# Shaping a nanobody against a YdhG-like protein

The target is a YdhG-like domain-containing protein from Bacteroidota. Its site spans a helix, several strands and the neighbouring loops.

Target sequence: MSSKKVDEFLEKLEHPLKEEMMALRDTIMKVHSEITEDVKWGGPSFYYKGDIATFSLRVKDTLTLVFHQAEGLTSGSVLEPASKGKAYAKFKSLDEVEAKSKELQAVIKQWIQLRDKS

Starting nanobody: EVQLVESGGGVVQPGGSLRLSCAASGFFFEYIGLYWYRQAAGIERELIASIDDDGKTNYVDSVKGRFTISRDNSENTMYLQMNSLRAEDTGLYYCASGYGPPDELDEDDFYWGQGTLVTVSS

Folding the sequences together gives this model.
């Protein structure tokens, strides 16, 4: 229920944005050695002292990373606010992944800082 | 293509039992959460049971102890065993699922079956 489960999921996955997902996975996992990953609700999910975010594969032309508890996360334009304290980060291409990577990592660092204080 | 198909509905006397099935296709079945909803005449659909990809189950109070949700990943099928049926259990039963966030209850984001009718009457 760890990186092996994510690797197996990705091996089986047929999705137009699979390369983008793999790039984002690497981008997120690099932020901190204690971030863990799993596959939940049909997508890779990331954890650090609480669930950070989960990929949604519902839409074929847009890869969405759903932040479950986005209160206190104030990083830039990468997050689109959603209902009930959630937020989305959306990606349509490798170019967008590269362009948004630094802001995404800043969001993950904010999450880590918030969870370390509690 | 994603598809969910319910079966097993029918007419049963109070105190009786039925087993509903939901056959899924087009999903990575072993990785999705699965849901049973029911709709009585004149009211909105309500969630009654769920099972996640790890096999954890949740039930609303009105069905706890009487209904059991389960999944068979090798057959891409979810089940609802309904025991001790009551007249208020009458309704159209839907299975639902989707790719998405773990605590998502937004029904617009789900794929839905067409429903199977359960009638509990003497």
């Amino acid at each position: 229920m760890s990186s092996k489960k994510v690797d197996e999921f990705l091996e089986k996955l047929e999705h137009p944005l699979k390369e983008e997902m793999m790039a984002l996975r690497d981008t997120i996992m690099k932020v901190h050695s204690e971030i863990t990953e799993d596959v939940k609700w049909g997508g890779p999910s990331f954890y650090y002292k609480g669930d950070i975010a989960t990929f949604s594969l519902r839409v074929k032309d847009t890869l969405t990373l759903v932040f479950h508890q986005a209160e206190g996360l104030t990083s830039g334009s990468v997050l689109e606010p959603a209902s009930k304290g959630k937020a989305y980060a959306k990606f349509k291409s490798l170019d967008e992944v590269e362009a948004k990577s630094k802001e995404l990592q800043a969001v993950i660092k904010q999450w880590i800082q918030l969870r370390d204080k509690s | 293509e994603v598809q969910l198909v319910e079966s097993g509905g029918g007419v049963v006397q109070p105190g009786g039992s039925l087993r509903l099935s939901c056959a899924a296709s087009g999903f990575f079945f072993e990785y999705i959460g699965l849901y049973w909803y029911r709709q009585a005449a004149g009211i909105e659909r309500e969630l009654i049971a769920s099972i996640d990809d790890d096999g954890k189950t949740n039930y609303v109070d009105s069905v706890k102890g009487r209904f059991t949700i389960s999944r068979d990943n090798s057959e891409n099928t979810m089940y609802l065993q309904m025991n001790s049926l009551r007249a208020e259990d009458t309704g159209l039963y839907y299975c639902a699922s989707g790719y998405g966030p773990p605590d998502e209850l937004d029904e617009d984001d789900f794929y839905w079956g067409q429903g199977t009718l359960v009638t509990v009457s003497s």

Numbering runs sequentially along each chain, not by an antibody scheme, and residues belong to the binder unless marked as the target's. CDR1 and CDR2 meet the helix bearing target Lys5, Phe9 and Lys12, while CDR3 reaches target Trp41, Arg58 and Lys86.

All structures here are computer models, and every binding outcome is predicted from them rather than measured. Each candidate alters the baseline, the best design so far, and its substitutions carry forward only if it does better.

## CDR1 and CDR3 around the target's loops

Tyr31 packs against target Lys5, Phe9 and Val39 and makes backbone hydrogen bonds with target Trp41 and Gly42; Asp108 has a backbone hydrogen bond to target Arg58. Does Tyr31Pro with Asp108Gln improve or spoil binding?

Prediction: It tends to spoil it, and no reliable pose emerges. Proline lacks both an aromatic ring and a backbone NH, so it probably cannot replace those contacts.

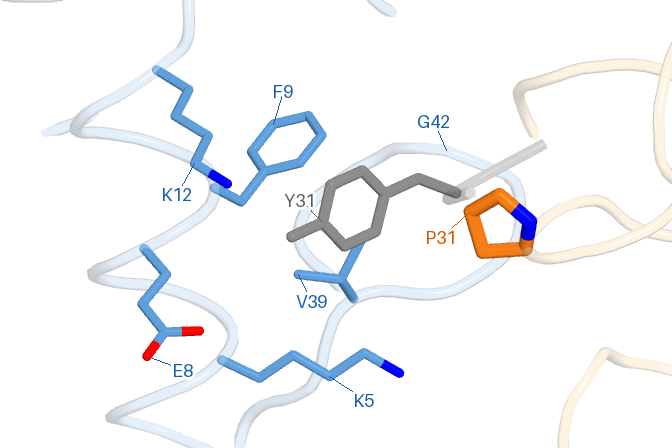
Tyr31Pro near target Phe9 and Gly42, with the old side chain gray, the new one orange and target residues blue. The close-ups each come from a single predicted structure, whose polar contacts are dashed; the discussion ignores those that don't recur across predictions.

Gly100 bonds to target Trp41 backbone to backbone, and Asp109 forms a salt bridge with target Arg58. What is the consequence of Gly100Arg with Asp109Lys?

Prediction: Reduced binding, with the placement uncertain. The basic target surface may repel the added positive charges.

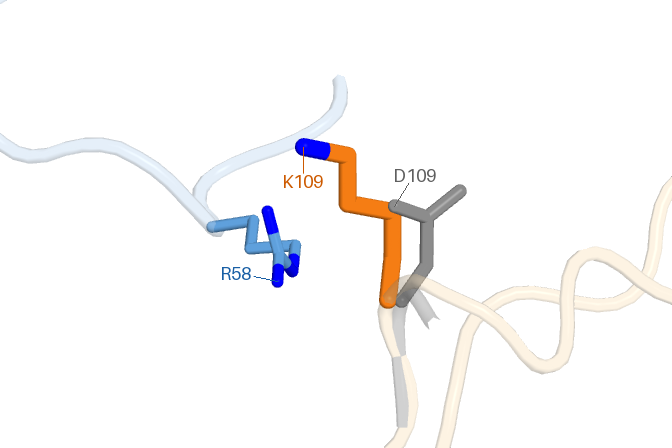
Asp109Lys beside target Arg58, laid onto the earlier pose.

Tyr31 and Asp108 sit as before, Gly33 grazes target Trp41, and Asp106 has no steady partner. Would Tyr31Phe, Gly33Pro, Asp106Glu and Asp108Gln loosen the hold?

Prediction: No, they tighten it, and this becomes the baseline. Pro33 packs against target Trp41, and the longer Glu106 hydrogen-bonds to target Ser83. Phe31 retains target Phe9, Val39 and Gly42, and Gln108 keeps its backbone bond. Elsewhere, Asp54 pairs with target Lys5 and Glu104 bonds to target His68. These gains plausibly outweigh the lost backbone bonds to target Trp41, though no single substitution can be credited.

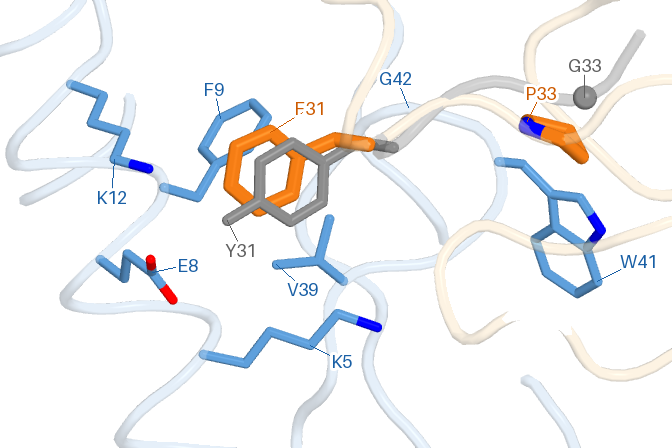
Tyr31Phe and Gly33Pro with target Phe9, Val39 and Trp41.

Ile32 only brushes target Gly42, while Glu106 bonds to target Ser83. Is Ile32Tyr with Glu106Thr worse than the baseline?

Prediction: Yes, far worse, with no dependable pose. Tyrosine may crowd CDR1, and threonine may fall short of the serine.

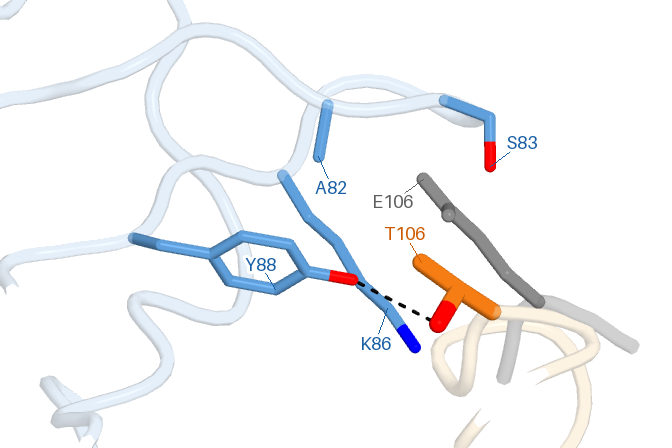
Glu106Thr near target Ser83 and Lys86.

Phe31 rests on target Phe9 and Val39, and Pro101 on target Trp41. What does Phe31Tyr with Pro101Glu do?

Prediction: It impairs binding. Both positions keep their partners, and Tyr31 adds target Lys5, but Glu106 and Gln108 lose their hydrogen bonds. Proline's rigidity may help organise CDR3.

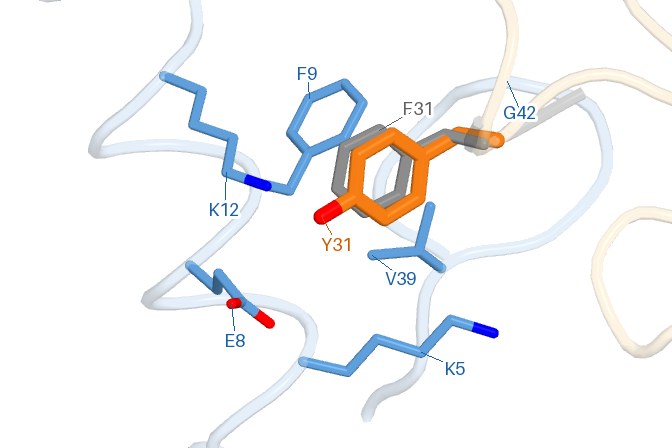
Phe31Tyr beside target Lys5, Phe9 and Val39.

Gly98 skims target Trp41, and Phe31 covers target Phe9. Would Phe31Ile with Gly98Met hurt binding?

Prediction: Yes, severely, and the complex cannot be placed reliably. The lost ring or the added bulk at CDR3's base could be responsible.

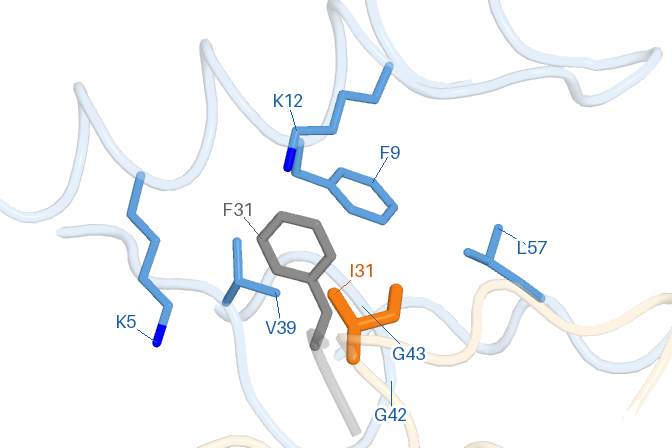
Phe31Ile near target Phe9 and Val39.

## The aromatic contacts

Tyr99 lies across target Gly42, Ser56, Leu57 and Arg58. That arginine also meets Gln108, Tyr111 and, faintly, Phe110. Do Tyr99Arg, Gln108Ile, Phe110Ser and Tyr111Ile improve or spoil binding?

Prediction: They spoil it badly, leaving no trustworthy pose. Removing three rings and putting a positive charge near the arginine probably both cost something.

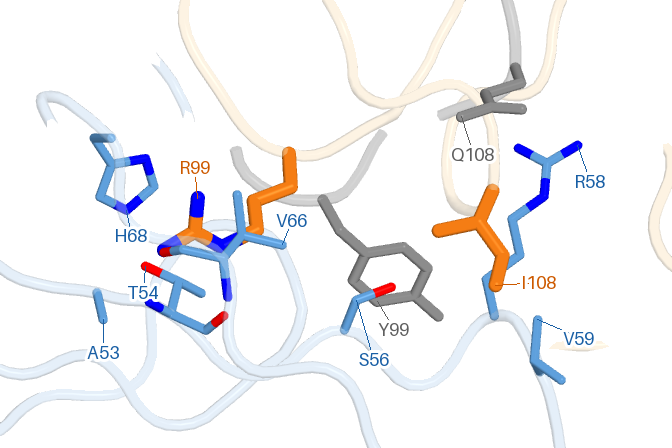
Tyr99Arg and Gln108Ile on the earlier pose, with target Ser56, Arg58 and His68.

Phe31 and Tyr99 both contact target Gly42. What follows from Phe31Val with Tyr99Phe?

Prediction: Greatly reduced binding, with unresolved geometry. Valine offers less packing surface and phenylalanine lacks tyrosine's hydroxyl; either loss might matter.

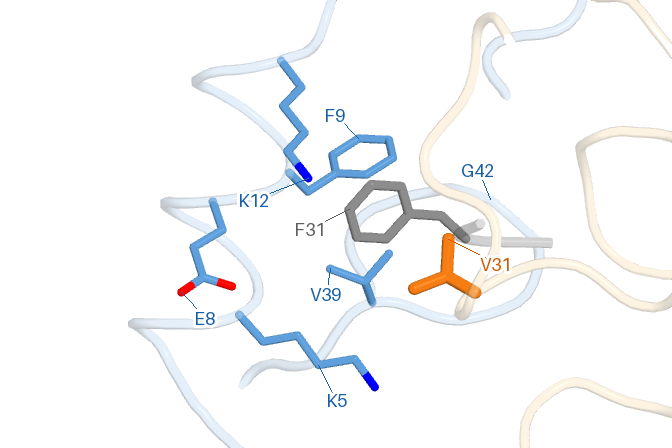
Phe31Val beside target Phe9, Val39 and Gly42.

Phe28 nestles against target Phe9, Lys12 and Leu13, and Tyr111 against target Arg58. Would Phe28Tyr with Tyr111Gln loosen the hold?

Prediction: Yes, it loosens. Tyr28 keeps only target Leu13, and Gln111 hardly reaches the arginine. A hydroxyl may suit the greasy helix patch poorly, while glutamine offers no ring to pack with.

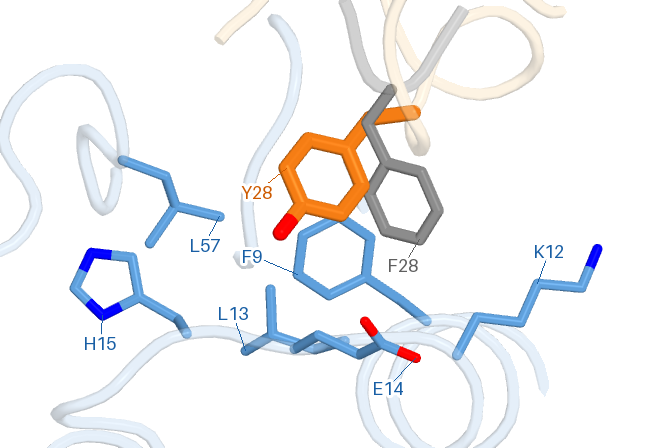
Phe28Tyr with target Phe9, Lys12 and Leu13.

Phe28 and Phe31 share target Phe9, while Glu106 and Gln108 bond to target Ser83 and Arg58 respectively. Is a candidate with Phe28Leu, Phe31Tyr, Glu106Asp and Gln108Glu worse than the baseline?

Prediction: No, they are comparable, so the baseline stays. Leu28 and Tyr31 preserve the helix packing. Positions 106 and 108 lose their bonds, as do Asp54 and Glu104; the contacts do not explain why this costs so little.

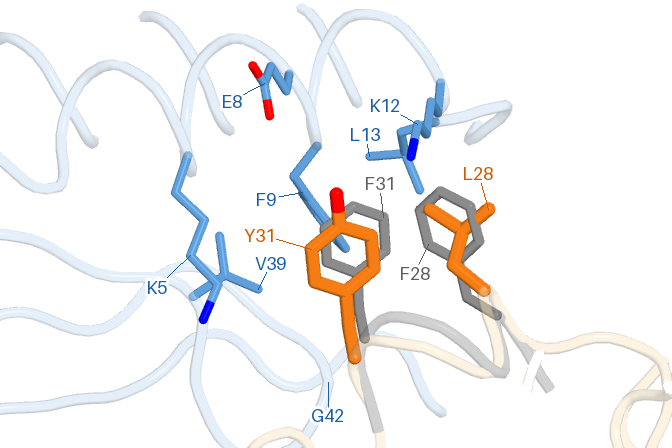
Phe31Tyr and Phe28Leu near target Phe9 and Leu13.

## The target's lysines

Gly100 lightly touches target Trp41, and Asp109 now pairs with target Lys86. What does Gly100Asp with Asp109Ile do?

Prediction: It sharply impairs binding, and no pose is convincing. Isoleucine cannot keep the salt bridge, and Asp100 may push a charge against nonpolar surface.

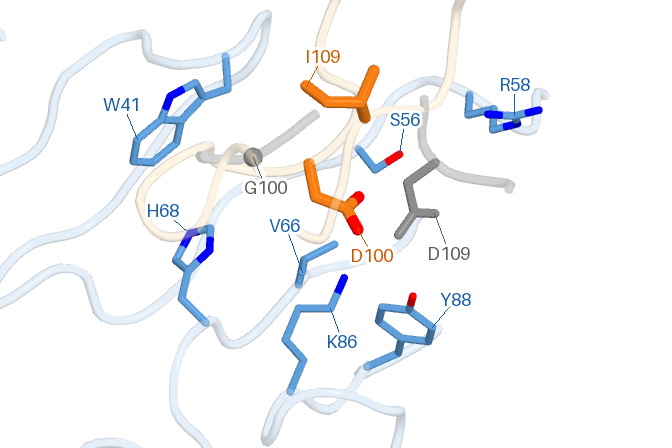
Gly100Asp and Asp109Ile on the earlier pose, with target Trp41, Val66 and Lys86.

Asp53 in CDR2 forms a salt bridge with target Lys5, as Asp109 does with target Lys86. Would Asp53Ser with Asp109Glu hurt binding?

Prediction: No, it should help greatly, and it becomes the baseline. Ser53 hydrogen-bonds to target Lys5, while Glu109 keeps its bridge and adds a hydrogen bond to target Tyr88. Phe31 and Glu104 gain packing, although Asp54 comes near the like-charged target Asp38. Glutamate's reach may help, as may shedding a charge in CDR2.

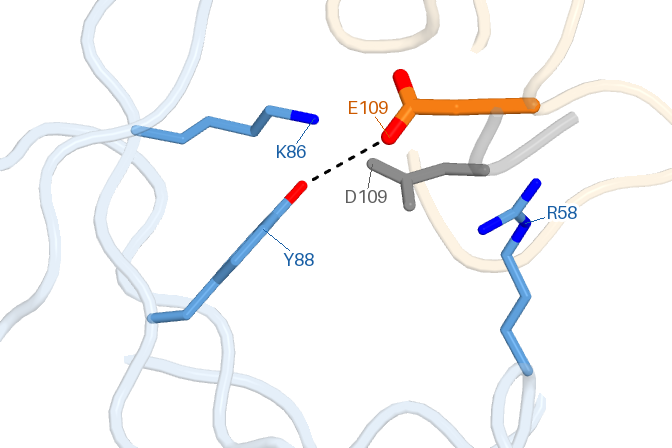
Asp109Glu with target Arg58, Lys86 and Tyr88.

Ser53 bonds to target Lys5, and Tyr99 spans the loop holding target Leu57. Does Ser53Tyr with Tyr99Leu improve or spoil binding?

Prediction: It spoils it severely, without a settled pose. Tyrosine may be too bulky at 53, and leucine may not cover the loop.

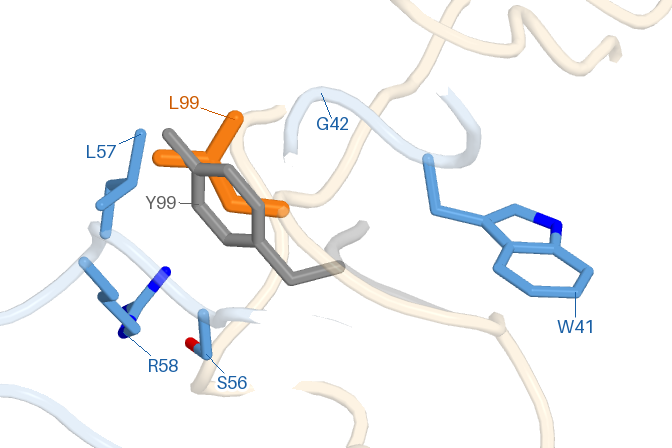
Tyr99Leu near target Ser56, Leu57 and Arg58.

## The helix face and the surface around target Trp41

Phe31 lies on the target helix and Pro33 on target Trp41; Glu106 bonds to target Ser83, and Glu109 to target Lys86 and Tyr88. What is the consequence of Phe31Tyr, Pro33Gly, Glu106Asp and Glu109Asp?

Prediction: Greatly reduced binding, in a shifted pose. Tyr31 keeps most contacts, but Gly33 and both aspartates largely let go of the target. This suggests that proline's packing and the glutamates' length matter collectively.

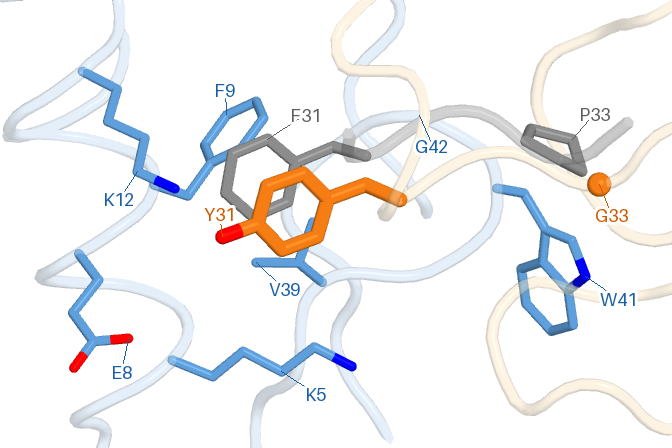
Phe31Tyr and Pro33Gly beside target Phe9 and Trp41.

Phe31 packs against target Lys5, Glu8, Phe9 and Val39, and Tyr99 against target Gly42 and Ser56 through Arg58. Would Phe31Tyr with Tyr99Trp loosen the hold?

Prediction: Yes, greatly. Tyr31 loses target Glu8, and Trp99 trades target Ser56 and Leu57 for target Trp41. Since Tyr31 is tolerated in an earlier candidate, the larger ring at 99 is the likelier cause.

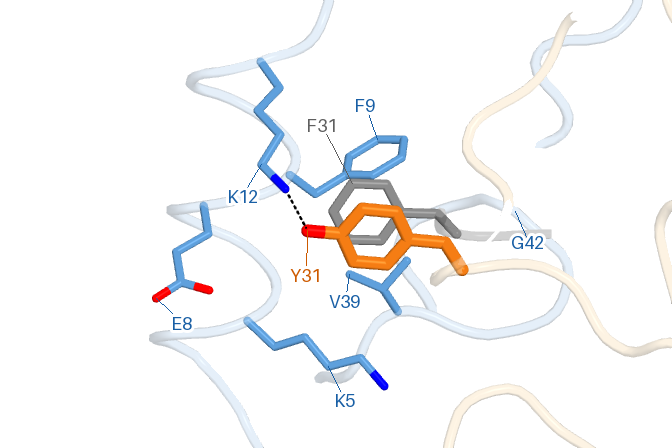
Phe31Tyr with target Glu8 and Phe9.

Phe28 and Phe31 cover the target helix, Ser53 bonds to target Lys5, and Gln108 lies by target Arg58. Is a candidate with Phe28Leu, Phe31Tyr, Ser53Asp and Gln108Asp worse than the baseline?

Prediction: No, about equal, and the baseline stays. Helix packing largely survives, Asp53 restores its salt bridge, and Asp108 only grazes the arginine. This hints that the earlier gain owes more to Glu109 than to Ser53.

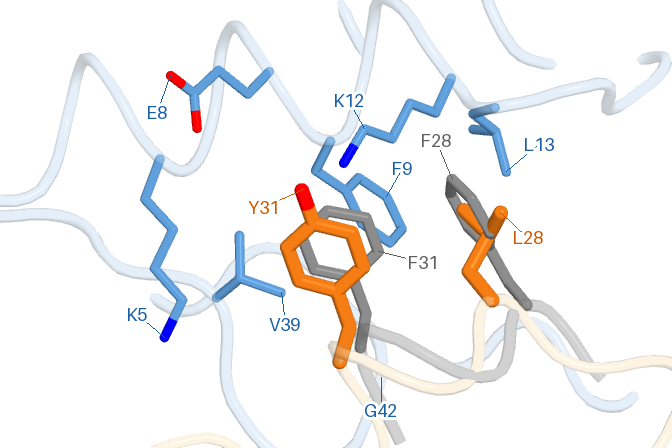
Phe31Tyr and Phe28Leu beside target Phe9, Lys12 and Leu13.

Phe31 sits on the target helix, and Tyr99 on the loop carrying target Arg58. What does Phe31Val with Tyr99Asp do?

Prediction: It strongly impairs binding. Val31 loses target Lys5 and Glu8. Asp99 gains a hydrogen bond to target Ser56 and a salt bridge with target Arg58, but these apparently cannot repay the packing of two rings.

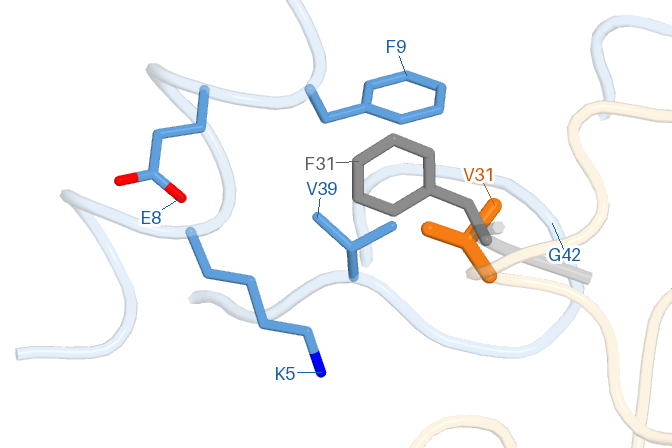
Phe31Val near target Lys5, Glu8 and Phe9.

Phe28 contacts target Phe9, Lys12 and Leu13, while Gly100 scarcely meets target Trp41. Would Phe28Met with Gly100Leu hurt binding?

Prediction: No, it should help, and it becomes the baseline. Met28 keeps the same partners, and Leu100 packs against target Val66 and Lys86. Glu109 exchanges its salt bridge for packing against target Arg58. Newly buried nonpolar surface is a plausible reason, though neither substitution is tested alone.

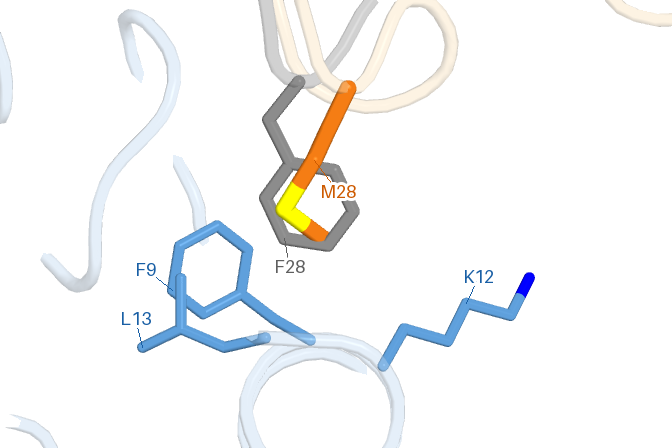
Phe28Met with target Phe9, Lys12 and Leu13.

Pro33 leans on target Trp41, and Leu100 on target Val66 and Lys86. Does Pro33Asn with Leu100Pro improve or spoil binding?

Prediction: It spoils it badly. Asn33 still meets the tryptophan, but Pro100 gives up leucine's packing, and Leu105 loses a backbone bond to target Lys84. Proline at 100 may distort CDR3.

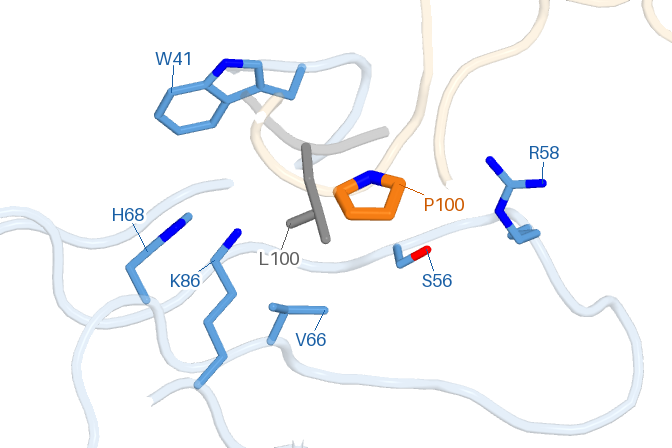
Leu100Pro near target Trp41, Val66 and Lys86.

## The whole interface

The best design is the candidate that adds Phe28Met and Gly100Leu, and it is predicted to bind far better than the start, with a confidently modelled interface. It also carries Tyr31Phe, Gly33Pro, Asp53Ser, Asp106Glu, Asp108Gln and Asp109Glu.

Final sequence: EVQLVESGGGVVQPGGSLRLSCAASGFMFEFIPLYWYRQAAGIERELIASIDSDGKTNYVDSVKGRFTISRDNSENTMYLQMNSLRAEDTGLYYCASGYLPPDELEEQEFYWGQGTLVTVSS

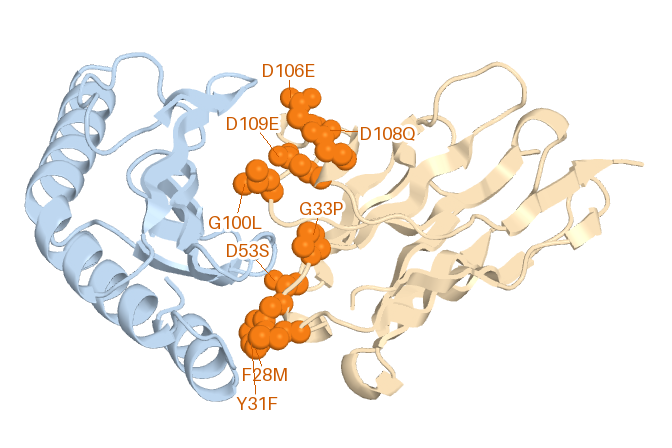
The final complex, with the target pale blue, the binder pale orange and side chains that differ from the start as orange spheres.

Because substitutions always come in groups, preferences at single positions are inferences. In CDR1, the predictions favor a nonpolar side chain at 28 (methionine, phenylalanine or leucine) and an aromatic ring at 31 around target Phe9, with proline at 33 against target Trp41. In CDR2, serine or aspartate at 53 suits target Lys5.

In CDR3, they favor tyrosine at 99 across target Ser56 to Arg58, leucine at 100 against target Val66, and glutamates at 104, 106 and 109, long enough to reach target His68, Ser83 and the basic residues nearby. Position 108 appears more forgiving.

The predictions disfavor every candidate that replaces Tyr99, along with those placing proline or a branched aliphatic residue at 31, a charge or proline at 100, or a non-acidic residue at 109.